Researcher: The target is phosphoglycolate phosphatase from Ignavibacteria, possibly a single domain of it: MKKLKGVIFDIDGTLTSTNELIIAAFNHITNRHLNKTLIPEEVFSLFGPTEEQIIEKWFPENSDEVIKDYFNFYSENHSMANMYPGMIHILNDLKEKEILLSIFTGKGKRSAMITLEKLGVIKYFDFIVTGDDVINHKPSGEGIISFLKKFSLKKNEVLMVGDSPADVKASHTTGIKVASVLWDSYAKEKVLELKSDYVFHTVEDLKVFLKKNT

The starting minibinder is: SRRLRELNRAFAELVRLWYRIWRRSRHGGDQRADAEEFADLLRRLIRDGILSDAELAKMMAQSGGDPYALFQALVQFLRQQMREEEEEEARRR

Modelled complex:
């Protein structure tokens, strides 16, 4: 592979242990407003649209109230989530090598900014694409193309790093390589079926790979 | 309020444990650590006055050894406590 000049990261399940927080936040609003409990599979099946879009669909008459409730809970309970051990070191190493760093996440802008700011890592990223910044959500490659154009990067100079099937599909449709990371993937079996270019089971293995290729 | 924040944190912790147990049941892993974390959570809920020993015993009996039924009973219990706290705050206004 050609030496990398850019790396694109997903947030949830890739950089941060926020899937637990998302499950808790959705259950908070469904229990409070619908008296219903969602098992983790049901929450993961909602992914694609932003949190606000999901809530607007479920609560067409009072979505503003429920959206506020969701994000208050998300923010107040963010202490249950953190960067995966070793990820800060990877970001530092890439910045020292002047590698361009991007986020491409299905999260809405509000939750993405809460997480990146609370964890003190927003400073690492040269470009941030949230679900609110695209017309077409993952598995569309729109956010990948935006990064390539913004920084005049060639497809063979950029790696997508993500934990979901949507990350693999978005990468495949744009022609960039994808590293699937499986330390907290909700869809490990489905990701393995999609034949990612690289698969890493530990943050340390990703670090070794990036060190060799940057 | 402080009480409502305590209840929300307990709820968040409960759902986090549910996710871990669910994930290990699908992908393998050491279930003894999950059982210990769950027992620790229950002890903290009792210590903090959120849950009584009698209430827990009732939930365990009704769950018949089904961990998902017990999780759901605890979720319902915490939501009822939150509703009561919200109503109390509304009366104070």
């Amino acid at each position: 592979m050609k030496k990398l000049k850019g790396v694109i990261f997903d947030i949830d399940g890739t950089l941060t242990s926020t899937n637990e927080l998302i499950i808790a936040a959705f259950n908070h609003i469904t229990n409070r407003h619908l008296n219903k409990t969602l098992i983790p599979e049901e929450v993961f099946s909602l992914f694609g649209p932003t949190e606000e879009q999901i809530i607007e669909k479920w609560f067409p008459e009072n979505s503003d109230e429920v959206i506020k409730d969701y994000f208050n809970f998300y923010s107040e309970n963010h202490s249950m989530a953190n960067m995966y051990p070793g990820m800060i070191h990877i970001l530092n190493d890439l910045k020292e090598k002047e590698i361009l760093l991007s986020i491409f996440t299905g999260k809405g802008k509000r939750s993405a900014m809460i997480t990146l700011e609370k964890l003190g890592v927003i400073k690492y990223f040269d470009f941030i694409v949230t679900g609110d910044d695209v017309i077409n959500h993952k598995p569309s490659g729109e956010g990948i193309i935006s990064f390539l154009k913004k920084f005049s990067l060639k497809k063979n100079e950029v790696l997508m790093v993500g934990d979901s099937p949507a990350d693999v599909k978005a990468s495949h449709t744009t022609g960039i390589k994808v590293a699937s990371v499986l330390w907290d993937s909700y869809a490990k079996e489905k990701v393995l079926e999609l034949k990612s270019d690289y698969v890493f089971h530990t943050v340390e293995d990703l670090k070794v790979f990036l060190k060799k290729n940057t | 309020s402080r009480r409502l924040r305590e209840l929300n944190r307990a709820f968040a912790e409960l759902v986090r444990l549910w996710y871990r147990i669910w994930r290990r049941s699908r992908h393998g892993g050491d279930q003894r650590a999950d059982a210990e974390e769950f027992a620790d959570l229950l002890r903290r809920l009792i210590r903090d006055g959120i849950l009584s020993d009698a209430e827990l015993a009732k939930m365990m009996a009704q769950s018949g050894g089904d961990p998902y039924a017990l999780f759901q009973a605890l979720v319902q219990f915490l939501r009822q406590q939150m509703r009561e706290e919200e109503e109390e705050e509304a009366r104070r206004r």

How does it sit?

Modeller: Mostly along its first helix. Binder Phe11, Val15, Trp18, Tyr19 and Trp22 cover a patch including target Ile23, Pro40, Phe44 and Phe73, while binder arginines pair with target Glu20, Glu41 and Asp184. The fourth helix reaches target Asn31 and Arg32. All structures and binding effects here are predictions, with no binder made or tested.

Researcher: The first trial is R16Q/E84A. What do those binder residues touch?

Modeller: Arg16 forms a salt bridge with target Glu20 and lies against Met80; Glu84 has no lasting contact. The pair is predicted to bind better and becomes the working design. Gln16 hydrogen-bonds to target Glu20 and still meets Met80, suggesting that a neutral side chain suffices, though neither mutation can be credited alone.

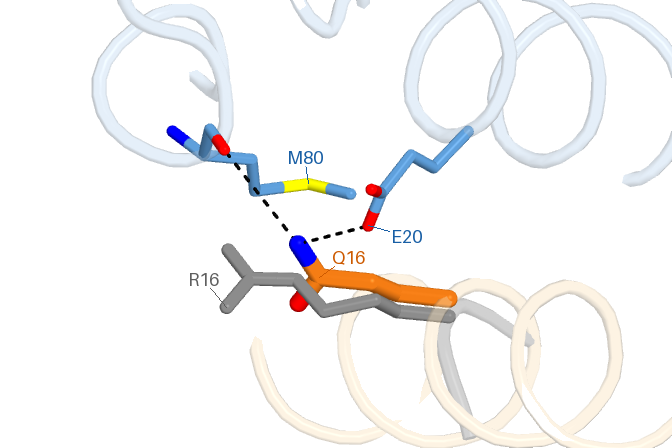
R16Q beside target Glu20 and Met80, with the old side chain gray, the new one orange and target residues blue. The close-ups each come from a single predicted structure, whose polar contacts are dashed; only those that persist from model to model count as bonds in the text.

Researcher: What about A12V?

Modeller: Binder Ala12 rests against target Phe73 and Met80. The modelled interaction gets much stronger, so valine stays. Val12 keeps only the Met80 contact, but binder Asn8 and Tyr19 gain hydrogen bonds to target Asn77 and Asn19. The extra nonpolar bulk may seat the helix better.

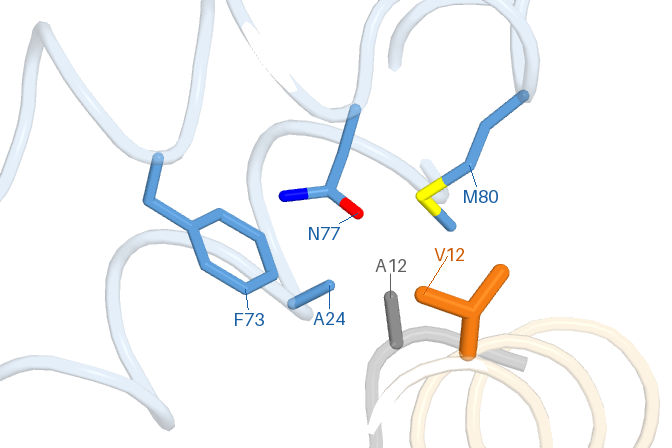
A12V with target Ala24, Phe73, Asn77 and Met80.

Researcher: And V75I, in the fourth helix?

Modeller: Binder Val75 touches target Thr37. The calculation shows no real preference, and valine remains. Isoleucine touches the same residue, so its extra carbon apparently adds little.

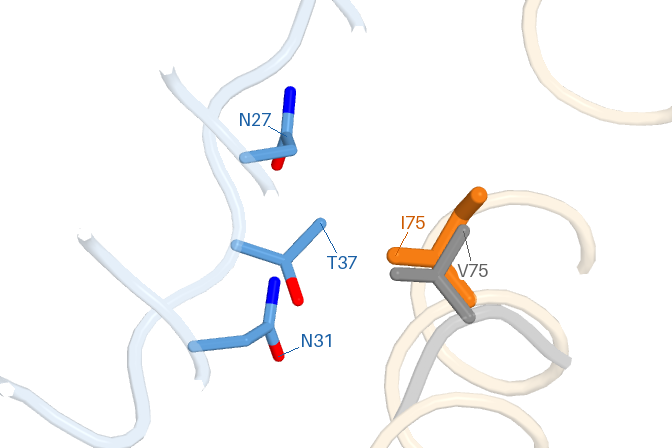
V75I with target Asn27, Asn31 and Thr37.

Researcher: What does R83S do?

Modeller: Binder Arg83 hydrogen-bonds to the backbone of target Asn31. Predicted binding is about the same, so the working design stands. Ser83 makes no lasting contact, which suggests that bond is dispensable.

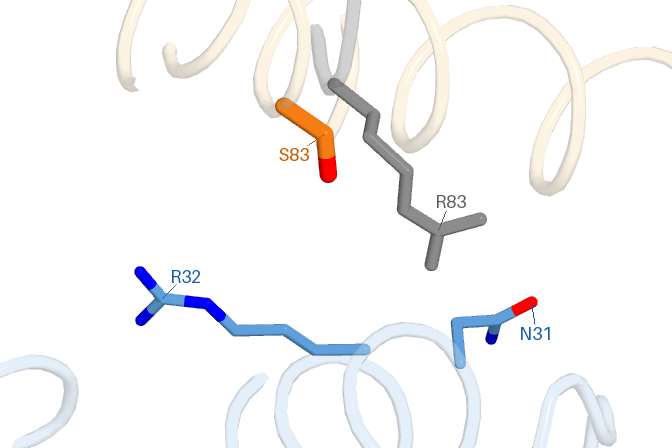
R83S near target Asn31 and Arg32.

Researcher: How about Y19L/R23Q/R79Q/R83K?

Modeller: Binder Tyr19 lies against target Ile23 and Phe44 and hydrogen-bonds to Asn19 and Asp184. Binder Arg23 pairs with target Asp184, while Arg79 and Arg83 bond to target His28 and Asn31. This set is predicted to bind worse and is dropped. Leu19 loses the hydrogen bonds and target Phe44, and Gln23 reaches target Asp184 without a charge. Those losses may outweigh the contacts Gln79 and Lys83 gain with target Arg32.

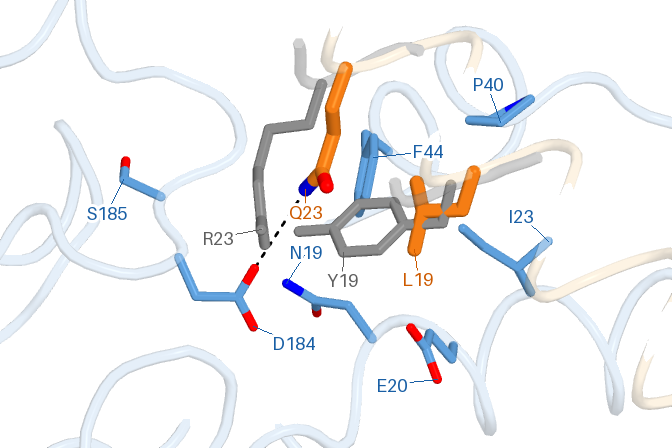
Y19L and R23Q with target Asn19, Ile23, Phe44 and Asp184.

Researcher: What happens with N8T/V15Y/R26D/R83Y?

Modeller: Binder Asn8 bonds to target Asn77, Val15 sits against target Ile23 and Ala24, Arg26 pairs with target Glu41, and Arg83 bonds to target Asn31. The calculation strongly disfavors the combination, and none of it is kept. No reliable placement emerges, so I can only infer causes: tyrosine may crowd the valine's space, and Asp26 may repel target Glu41.

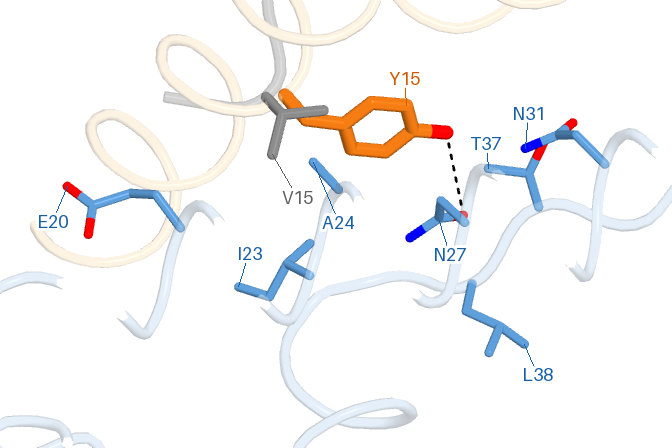
V15Y among target Ile23, Ala24 and Asn27.

Researcher: And V12L/Q16N/R23K/H27Y?

Modeller: Binder Val12 and Gln16 both meet target Met80, Arg23 pairs with target Asp184, and His27 touches target Lys188. The modelled interaction gets much weaker, so we stay put. The binder sits differently: Leu12 moves to target Asn27 and Thr37, Asn16 loses steady contact, and Tyr27 lies on target Trp183 and Asp184, though Lys23 keeps the salt bridge. Losing the hold on target Met80 may contribute.

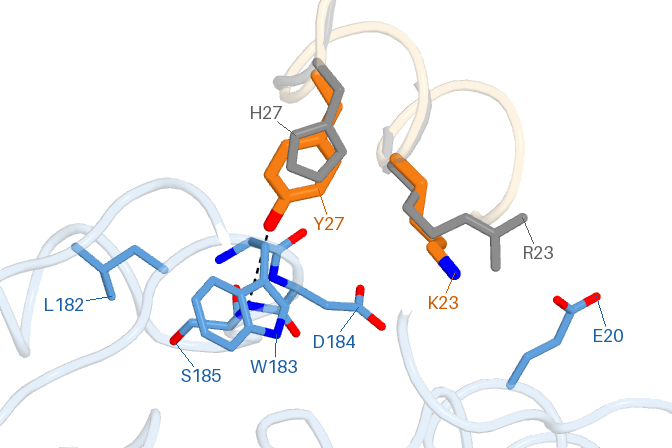
H27Y and R23K near target Trp183, Asp184 and Ser185, with the old binder overlaid.

Researcher: What about W18M/D48Q/V75I/R79G?

Modeller: Binder Trp18 covers target Thr37, Ile39 and Pro40, Val75 touches target Thr37, and Arg79 meets target His28 and Asn31. Asp48 is off the interface. This variant is favored by the calculation, and all four mutations carry forward. Met18 keeps target Ile39 and Pro40, Ile75 keeps Thr37, and Gly79 and Gln48 make no steady contact. Binder Tyr19 now reaches target Pro40, and Arg23 the Trp183 backbone. Shedding bulk may let the helices settle, but the credit is shared, and V75I alone made little difference.

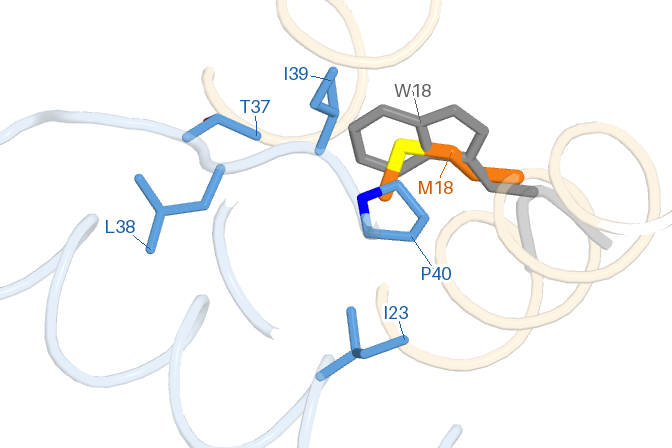
W18M beside target Thr37, Ile39 and Pro40.

Researcher: How does N8Y/Q16H/Y19Q/R23Q fare?

Modeller: These binder positions span the first helix: Asn8 meets target Asn77, Gln16 meets target Glu20 and Met80, Tyr19 covers target Ile23, Pro40 and Phe44, and Arg23 pairs with target Asp184. The variant is predicted to bind far worse and is discarded. Its position on the target is uncertain; removing the ring and the salt bridge together may be too much.

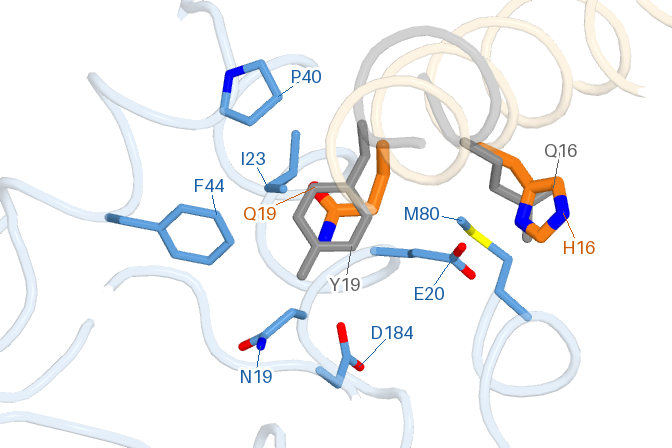
Y19Q and Q16H with target Glu20, Ile23, Phe44 and Met80.

Researcher: And S25A/M82K?

Modeller: Neither binder Ser25 nor Met82 consistently touches the target. The modelled interaction is essentially unchanged, and neither mutation is adopted. Ala25 stays out of contact, while Lys82 gains a hydrogen bond to target His28, perhaps too exposed to water to help.

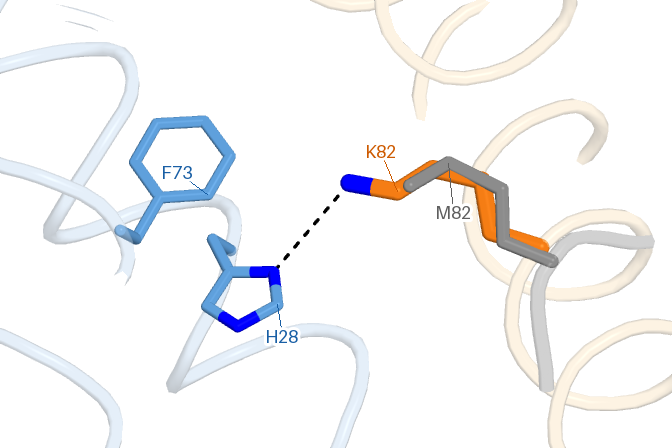
M82K near target His28 and Phe73.

Researcher: What comes of Q16S/Y19W/Q72N/E86D?

Modeller: Binder Gln16 lies against target Glu20 and Met80, Tyr19 bonds to target Asp184, Gln72 touches target Thr37 and Ile39, and Glu86 pairs with target Arg32. Predicted binding is far worse, so the working design holds. Trp19 still covers the nonpolar patch but lacks the bond to target Asp184. Ser16 loses target Met80 and Asn72 loses Ile39, while Asp86 keeps its salt bridge. These losses probably add up.

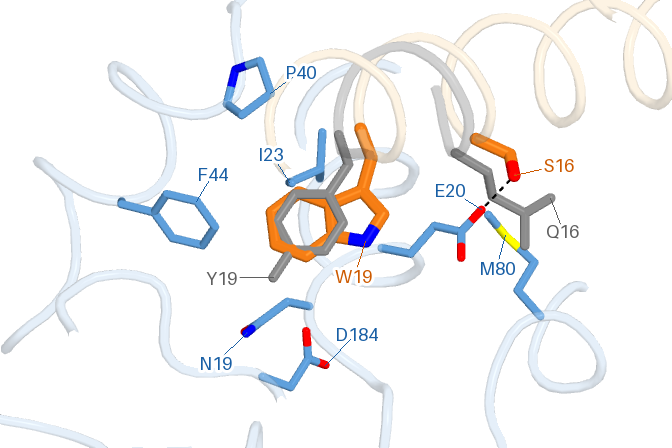
Y19W and Q16S with target Glu20, Phe44, Met80 and Asp184.

Researcher: What about V12I/V15S/R23G/R26P?

Modeller: Binder Val12 meets target Met80, Val15 meets target Ile23 and Ala24, Arg23 holds target Trp183 and Asp184, and Arg26 only grazes target Tyr186 and Glu189. The set is heavily disfavored by the calculation and left behind. Ile12 adds target Phe73 and Asn77, but Ser15 loses Ile23, and Gly23 gives up the salt bridge, which binder Arg24 takes over. Glycine and proline may also destabilize the helix, and binder Met18, Tyr19 and Trp22 each lose contact with target Ile39 or Pro40.

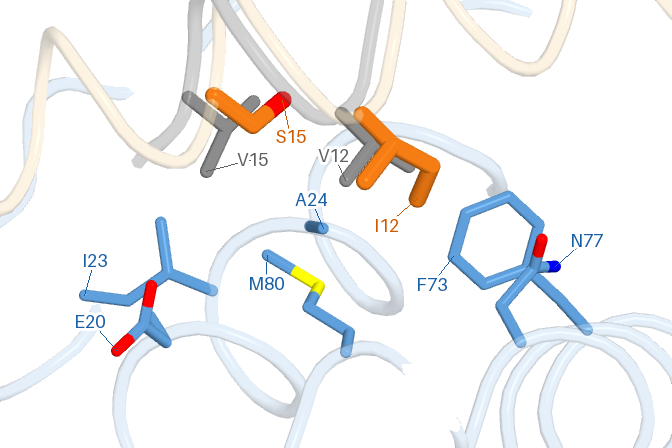
V12I and V15S with target Ile23, Ala24, Phe73 and Met80.

Researcher: And R23K by itself?

Modeller: Binder Arg23 pairs with target Asp184 and bonds to the Trp183 backbone. Lysine is predicted to bind about equally well, and arginine stays. Lys23 retains only the salt bridge, suggesting that the charge matters more than the backbone bond.

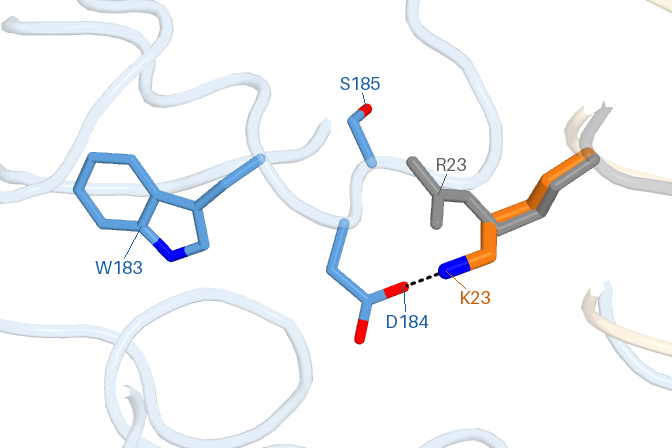
R23K with target Trp183, Asp184 and Ser185.

Researcher: How about N8T/Y19E/H27N/Q76L?

Modeller: Binder Asn8 and Gln76 bond to target Asn77 and Asn35, His27 touches target Lys188, and Tyr19 sits between target Glu20 and Asp184. The modelled interaction becomes far weaker, and nothing carries forward. There is no trustworthy complex to inspect, but Glu19 would put a negative charge between those target acids, a plausible contributor.

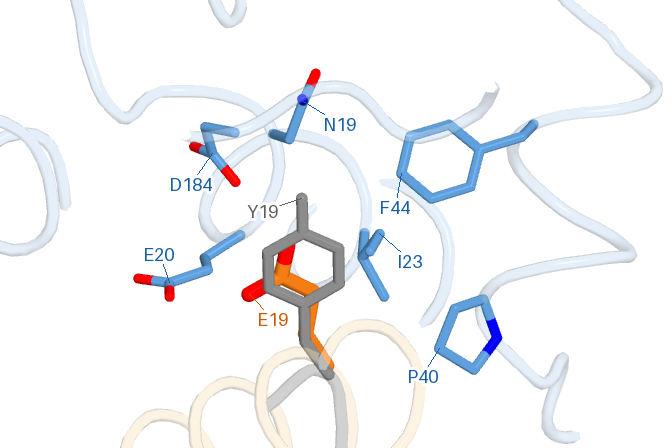
Y19E, overlaid on the working design, near target Glu20, Phe44 and Asp184.

Researcher: What does F11Y/D40A/Q76N/R83K do?

Modeller: Binder Phe11 lies against target Asn27, His28 and Phe73, Gln76 bonds to target Asn35, and Arg83 meets target Asn31 and Arg32. Asp40 has no steady partner. This combination is predicted to bind better and becomes the working design. Tyr11 keeps target Phe73 and adds hydrogen bonds to the backbone of Ala24 and His28. Asn76 keeps target Asn35 and adds Thr37, Lys83 bonds to the target Arg32 backbone, and Ala40 stays clear. The added bonds may explain the gain, though no mutation is isolated.

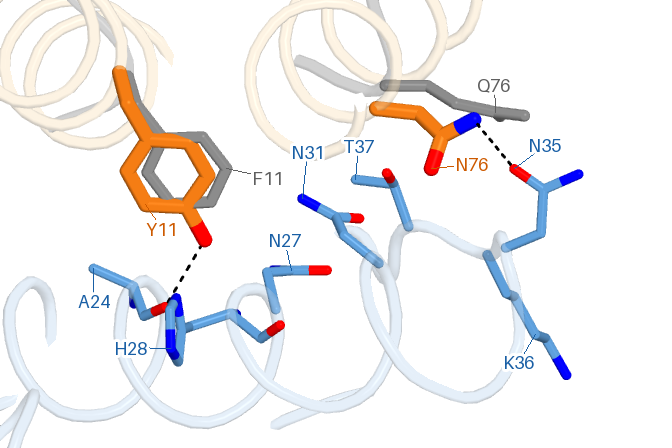
F11Y and Q76N with target Ala24, His28, Asn35 and Thr37.

Researcher: And Q16R, restoring the original residue?

Modeller: Binder Gln16 rests against target Glu20 and Met80. Predicted binding hardly moves, so glutamine remains. Arg16 keeps both contacts and bonds to the target Met80 backbone, without a salt bridge. Either long side chain seems adequate, which cautions against crediting R16Q for the first trial's gain.

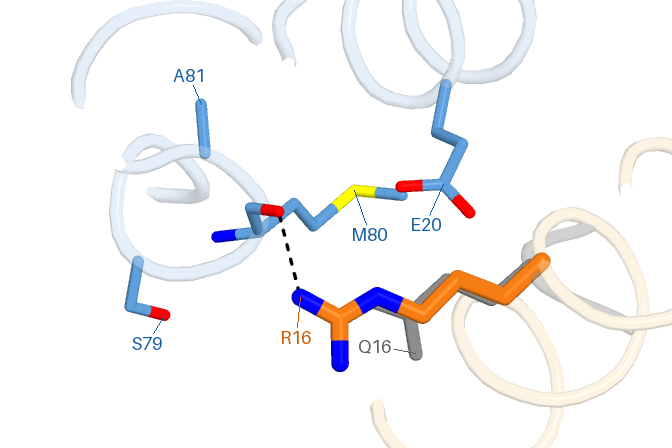
Q16R beside target Glu20 and Met80.

Researcher: What about Y19H/R23L/K83P/E86D?

Modeller: Binder Tyr19 bonds to target Asn19 and Asp184, Arg23 pairs with that aspartate, and Lys83 and Glu86 engage target Arg32. The calculation disfavors this set, so it is not kept. His19 preserves much of the packing but bonds to target Glu20 instead, and Leu23 only brushes target Asp184. Pro83 nearly loses target Arg32, and Asp86 switches to target Lys68. Releasing Asp184 is a likely cost, and proline may strain the fourth helix.

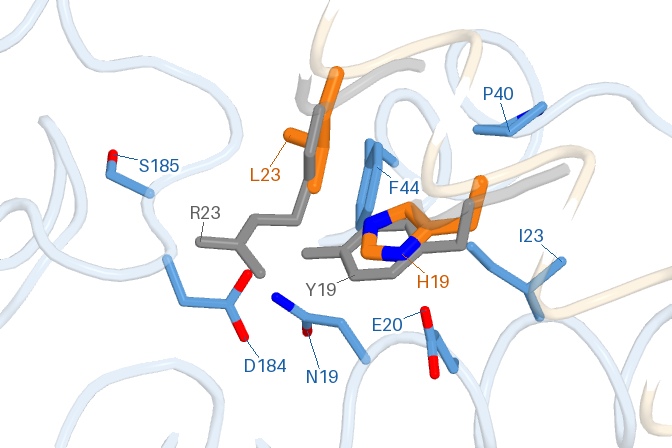
Y19H and R23L with target Asn19, Glu20 and Asp184.

Researcher: Which design comes out best overall?

Modeller: The one carrying F11Y/A12V/R16Q/W18M/D40A/D48Q/V75I/Q76N/R79G/R83K/E84A. It is predicted to bind far better than the start, with a confidently modelled interface.

Its sequence is: SRRLRELNRAYVELVQLMYRIWRRSRHGGDQRADAEEFAALLRRLIRQGILSDAELAKMMAQSGGDPYALFQALINFLGQQMKAEEEEEARRR

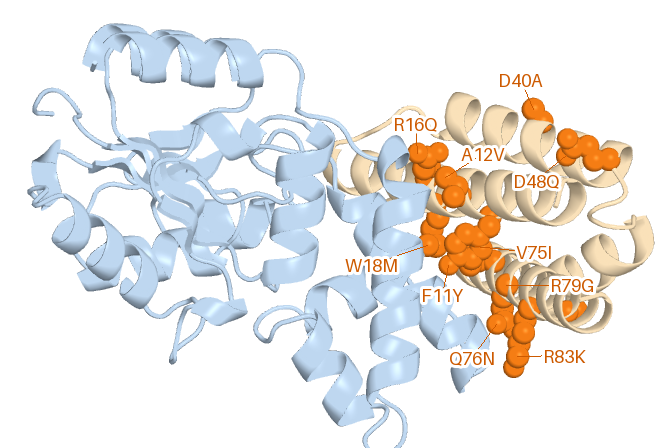
The final complex, with the target pale blue, the binder pale orange and side chains that differ from the start as orange spheres.

Researcher: So what does this target want from a binder?

Modeller: The predictions favor a first helix combining nonpolar packing with well-placed polar groups. The clearest evidence is for valine over alanine at binder position 12, against target Met80. The favored design also has Tyr11 against target Phe73, compact Val15 against target Ile23 and Ala24, and Met18 and Trp22 over target Pro40. Binder Tyr19 both covers the nonpolar patch and bonds to target Asp184. Position 23 suits arginine or lysine, facing that aspartate, and position 16 suits glutamine or arginine. The fourth helix adds polar contacts around target Asn31, Arg32, Asn35 and Thr37, and tolerates some variation at binder positions 75, 82 and 83.

The calculation disfavors every variant that replaces binder Tyr19 or Val15, removes the charge at 23, shortens 16 to serine or asparagine, or introduces a helical proline. These changes are best avoided, as are acids facing the target's acids, though each came with other mutations, so its individual cost is inferred.